Student: The starting design is this 64-residue minibinder: MPKYRIEQDEDGRIILVDADSGDIAIPPPPDEDDEDEVQILVDTGDNIRSFYMRVKDLRIEPLR

Its target is bacterial phosphopantetheine adenylyltransferase: MSIAERKAVYAGSFDPLTNGHLWMIEQGLSLFDQLTVAIGINPEKKYTYGIEQRLKILQDTLPNSDNLDIAYFENMYLVDYATQIGASYILRGIRSAHDYEFERGMRHTNSQLKKDITTVFLMPPRDLAEVSSSMVKGLIGPEGWEEHVAKMVPPAVFDVIRAHH

How does the binder sit?

Tutor: All structures and binding outcomes here are computed predictions, not measurements. The binder's third strand pairs with a target strand, Q39, L41 and D43 making backbone hydrogen bonds to target M123, F121 and T119. Binder V38, I40, V55 and I60 cover a largely hydrophobic surface that includes target W23, L31, V120 and L122.

Student: Binder V55 rests against target Q27, L31 and L122. Is the candidate with V55K predicted to be weaker or stronger?

Tutor: Much weaker. No reliable pose emerges, probably because a long, charged lysine suits those leucines poorly.

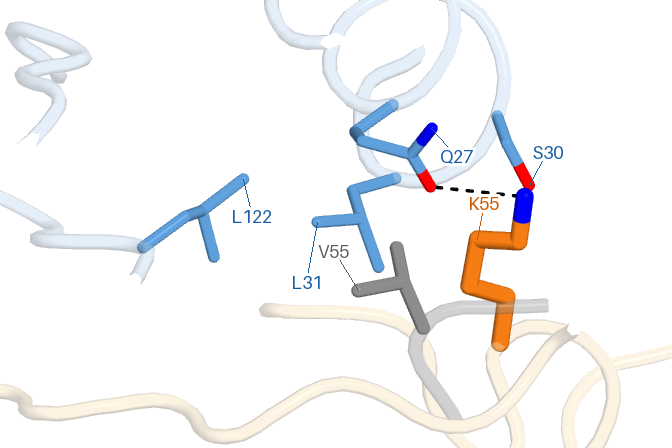
V55K beside target Q27, L31 and L122, with the old side chain gray, the new orange and target residues blue. The close-ups each come from a single predicted structure, whose polar contacts are dashed; the text follows the consensus of the predictions, so the two can differ.

Student: Binder R59 forms a salt bridge with target D33 but lies near the like-charged target R6. Would you expect R59Y to loosen the hold?

Tutor: No, the predicted hold is about the same. Tyrosine lies against target R6 and hydrogen-bonds to it, perhaps offsetting the lost salt bridge. The mutation is not kept.

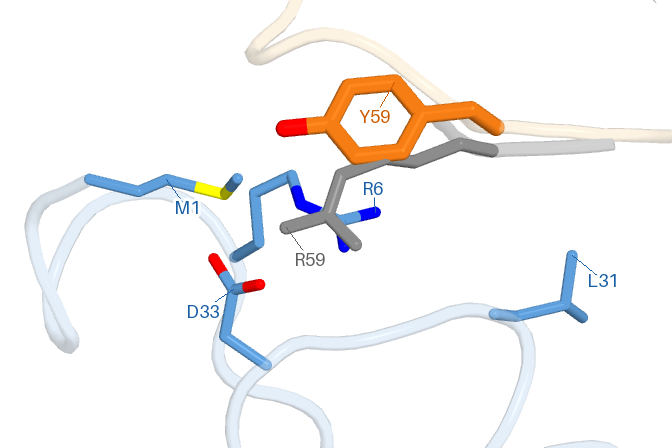
R59Y beside target R6, L31 and D33.

Student: Binder G45 grazes target R107. In what direction, if any, would G45N with R59L move binding?

Tutor: Downward, in the prediction, with no dependable pose. Leucine cannot bridge to target D33, and asparagine may strain a loop shaped around glycine, so either could be responsible.

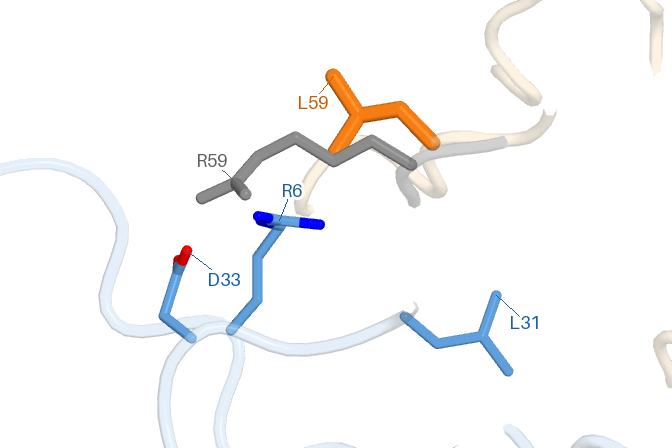
R59L beside target R6, L31 and D33.

Student: Binder L41 contacts target Y100 and F121, binder I48 meets that same tyrosine, and binder R13 and S21 have no steady contacts. Can R13N, S21T, L41I and I48V together be regarded as beneficial?

Tutor: No, they are predicted to be inconsequential, so the starting design stands. I41 preserves leucine's contacts, while the shorter V48 only brushes target Y100 and R104.

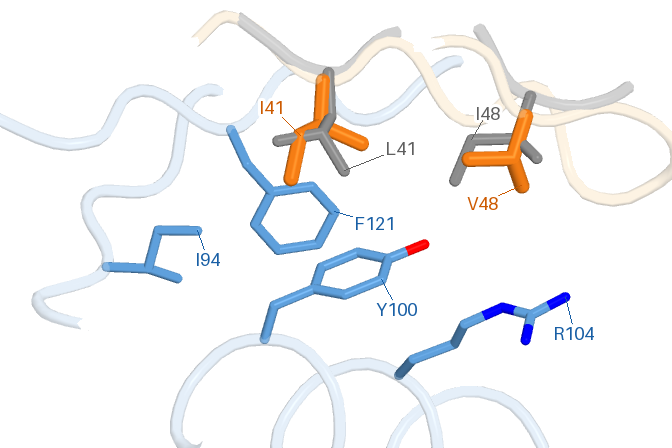
L41I and I48V beside target Y100, R104 and F121.

Student: Binder Q39 bonds to target M123 through the backbone, and binder P29 has no steady contact. Verdict on P29E, Q39M, L41I and I48V?

Tutor: Beneficial, as modelled, and this becomes the best design so far. M39 keeps the backbone bond and adds hydrophobic packing against target M123. Since L41I and I48V also appear in the previous, neutral candidate, that packing is a plausible cause, though Q39M is not isolated.

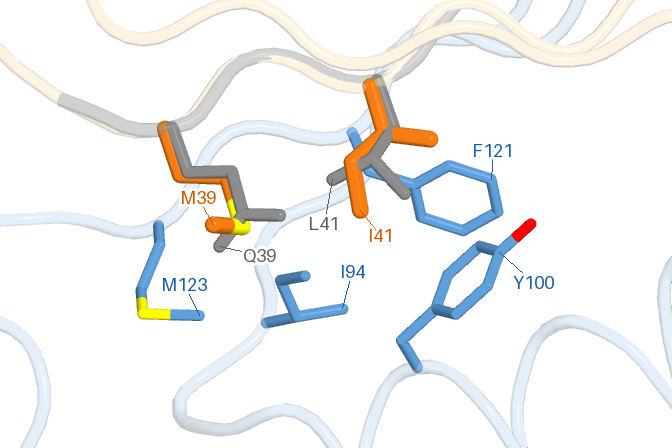
L41I and Q39M beside target Y100, F121 and M123.

Student: Binder I60 nestles among target L31, F32, Y89 and V120. It and binder E61 make backbone hydrogen bonds to target R6 and Y89, respectively. How would binding shift with I60E and E61R?

Tutor: It is predicted to weaken. Both bonds disappear, E60 retains only target L31 and F32, and R61 just skims target D33. A charge probably fits this hydrophobic patch badly, although either mutation could contribute.

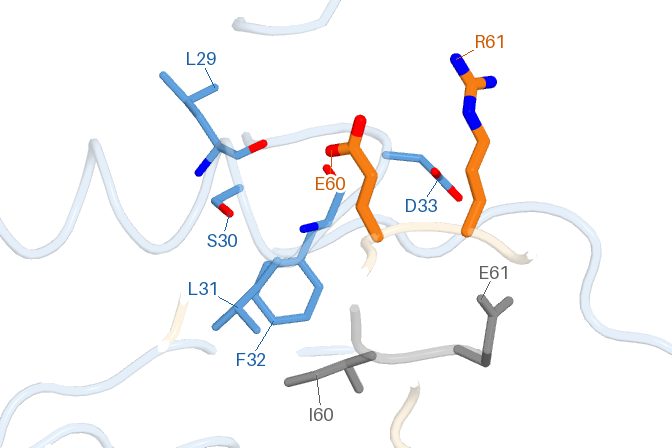
I60E and E61R beside target L31, F32 and D33, with the old binder laid onto the new pose.

Student: Binder E7, in the first strand, has no steady target contact. Weaker or stronger with E7W?

Tutor: Weaker, by prediction. Tryptophan finds no steady contact either. Elsewhere, binder E61 loses its bond to target Y89 while binder L58 and I60 gain contacts with target L31, but this does not clearly explain the decline.

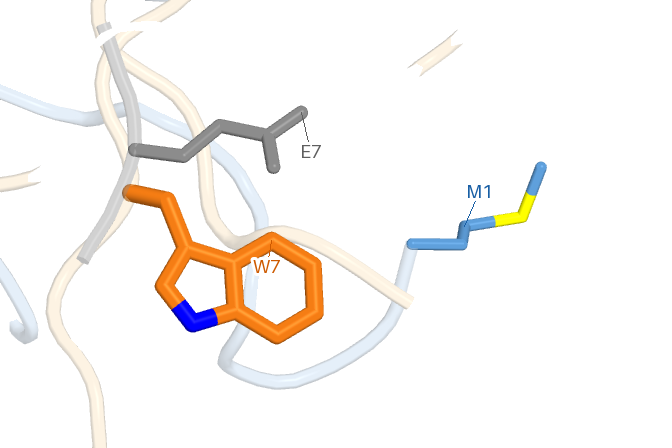
E7W with target M1.

Student: Binder V38 leans on target W23, and binder I60 occupies its hydrophobic patch. Would you expect V38W with I60W to loosen the hold?

Tutor: Yes, the modelled hold loosens greatly, leaving no convincing pose. Tryptophan is hydrophobic but may be too bulky at one or both sites.

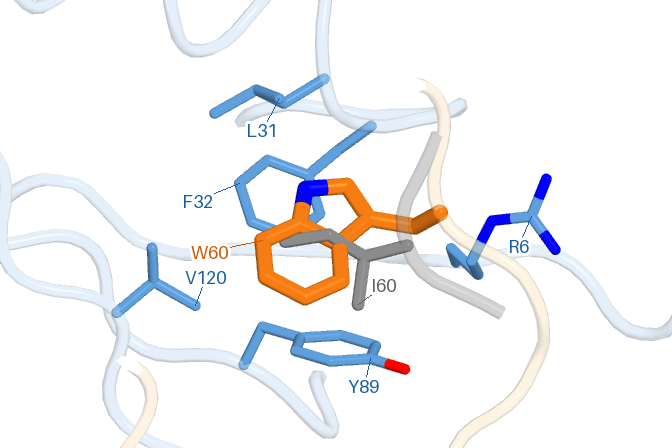
I60W beside target L31, F32, Y89 and V120.

Student: Binder R59 still sits by target R6 and D33, while binder loop residue D20 lacks steady contacts. Which way would D20E with R59Y move predicted binding?

Tutor: Upward, and both carry forward. Y59 trades the salt bridge and charge repulsion for packing and a hydrogen bond with target R6, and binder I60 gains a backbone bond to target Y89. That may help, but R59Y alone is neutral in the starting design, so D20E or the intervening mutations may matter.

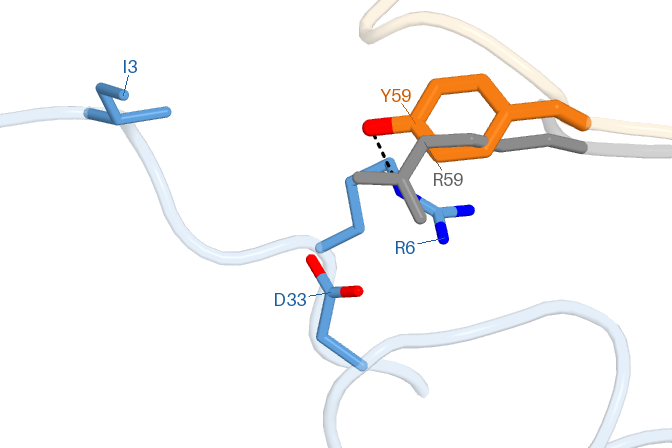
R59Y beside target I3, R6 and D33.

Student: Binder E61 bonds to target Y89 through its backbone. Can E61P be regarded as beneficial?

Tutor: Yes, it is predicted to help, and it joins the best design so far. The same bond persists, so contacts alone do not explain the gain. Proline restricts the backbone and may steady the loop in its bound shape.

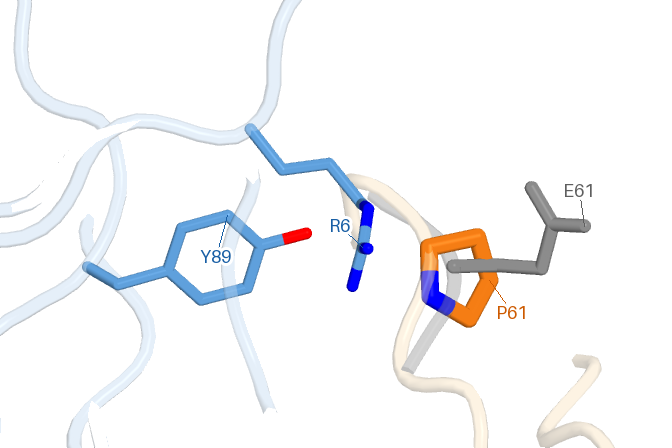
E61P beside target R6 and Y89.

Student: Binder V55 now contacts target L31 and L122, K56 grazes target S30, I60 presses on target V120, and P62 on target R6. Verdict on V55Y, K56A, I60W and P62W?

Tutor: Strongly detrimental in the prediction, with no trustworthy pose. Three large aromatics may overcrowd the interface, but no single mutation can be blamed.

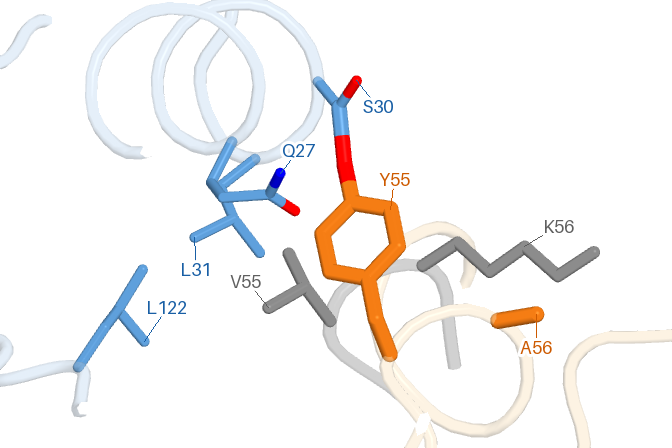
V55Y and K56A beside target Q27, S30, L31 and L122.

Student: Binder I40 lies against target L122, and the binder's terminal R64 brushes target D116. How would binding shift with I40T and R64P?

Tutor: It is expected to weaken. T40 still meets target L122, but binder V55 no longer does, and P64 has no steady contact. Binder Y59 and I60 also lose their hydrogen bonds to target R6. Polar threonine may unsettle the hydrophobic cluster, or proline may redirect the tail.

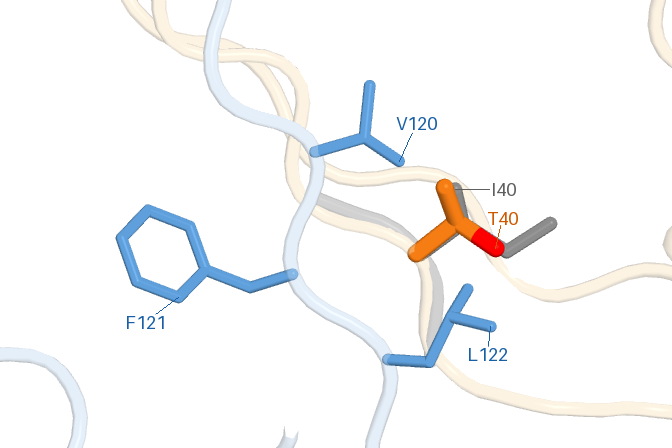
I40T beside target V120, F121 and L122.

Student: Back at binder V55, against target L31 and L122: weaker or stronger with V55I?

Tutor: Neither, as computed, so valine stays. Isoleucine keeps both leucines and also reaches target W23 and Q27. Similar chemistry seems tolerated, but extra contacts need not bring a gain.

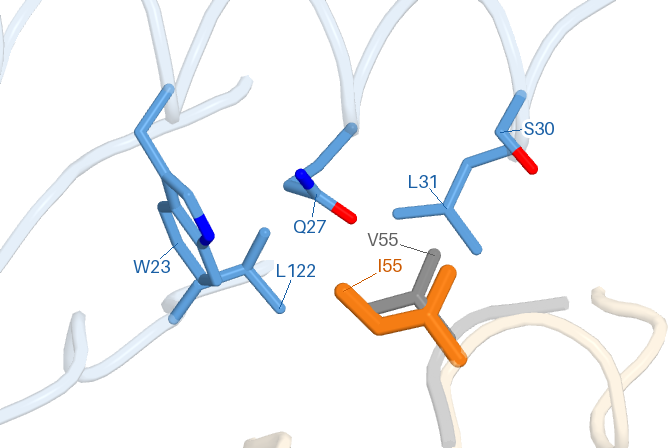
V55I beside target W23, Q27, L31 and L122.

Student: Binder M39 lies along target M123. Would you expect M39I to loosen the hold, together with V55H by the two leucines?

Tutor: Yes, the predicted hold loosens sharply. I39 keeps methionine's contacts, whereas H55 hydrogen-bonds to target Q27 and retains target L31 but loses target L122. That points toward the polar histidine, without isolating it.

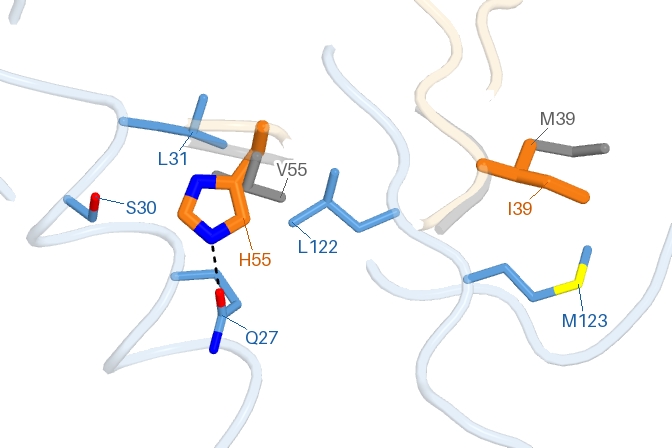
V55H and M39I beside target Q27, L31, L122 and M123.

Student: Binder T44 lightly touches target R107, I117 and T118, and binder M39, V55 and P62 sit as before. In what direction would M39L, T44V, V55Y and P62Q move binding?

Tutor: Far downward, by prediction, and the binder cannot be placed with confidence. Both candidates containing V55Y fare badly, suggesting tyrosine is too large there, though each carries other mutations.

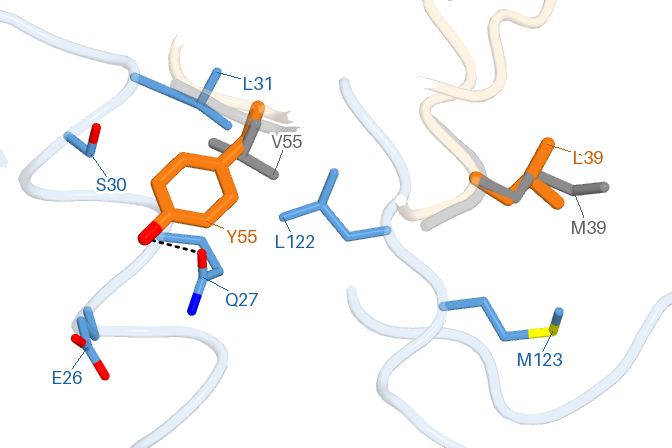
V55Y and M39L beside target Q27, L31, L122 and M123.

Student: Neither binder E37, just before the third strand, nor binder S50, in the fourth, steadily contacts the target. Can E37Q with S50T be regarded as beneficial?

Tutor: Yes, predicted binding improves, and both are kept. Neither new residue makes a steady contact, but binder V38 gains packing against target L122. Threonine favors strands and might brace the sheet, though the contacts leave the cause uncertain.

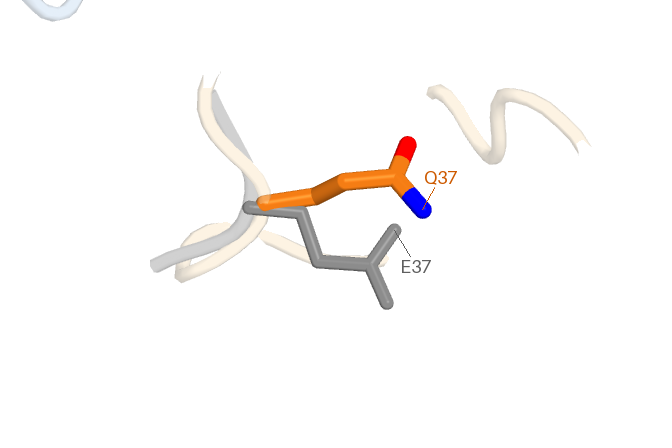
E37Q, with no target residue near enough to draw.

Student: Which design is best overall?

Tutor: That last candidate, which carries D20E, P29E, E37Q, Q39M, L41I, I48V, S50T, R59Y and E61P. It is predicted to bind far better than the start, with a confidently modelled interface.

Its sequence is: MPKYRIEQDEDGRIILVDAESGDIAIPPEPDEDDEDQVMIIVDTGDNVRTFYMRVKDLYIPPLR

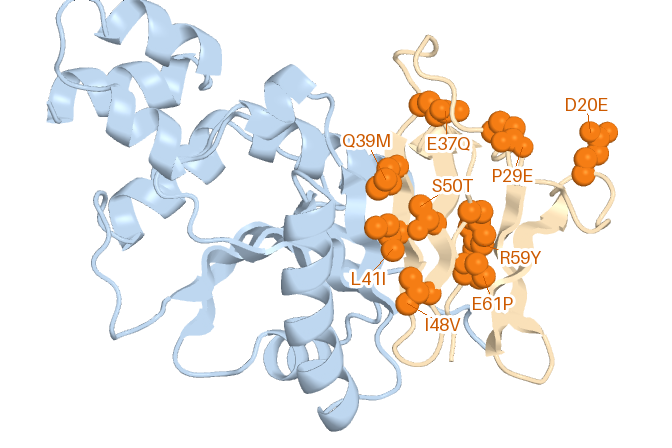
The final complex, with the target pale blue, the binder pale orange and side chains that differ from the start as orange spheres.

Student: What does this target want from a binder?

Tutor: The predictions favor a strand paired with target T119, F121 and M123 and lined with hydrophobic side chains. Binder V38 and I40 cover target W23 and L122 between them, M39 meets target M123, and I41 meets target Y100 and F121. At the strand's end, acidic D43 forms salt bridges with target R104 and R107.

In the binder's closing loop, they favor valine or isoleucine at 55, isoleucine at 60 against target Y89 and V120, and proline at 61, with Y59 and P62 resting on target R6. They disfavor lysine at 55 and, judging from combined mutations, rings at 55, charge or great bulk at 60, and a polar residue at 40. Positions without steady contacts also deserve care, since mutations there move predicted binding in both directions.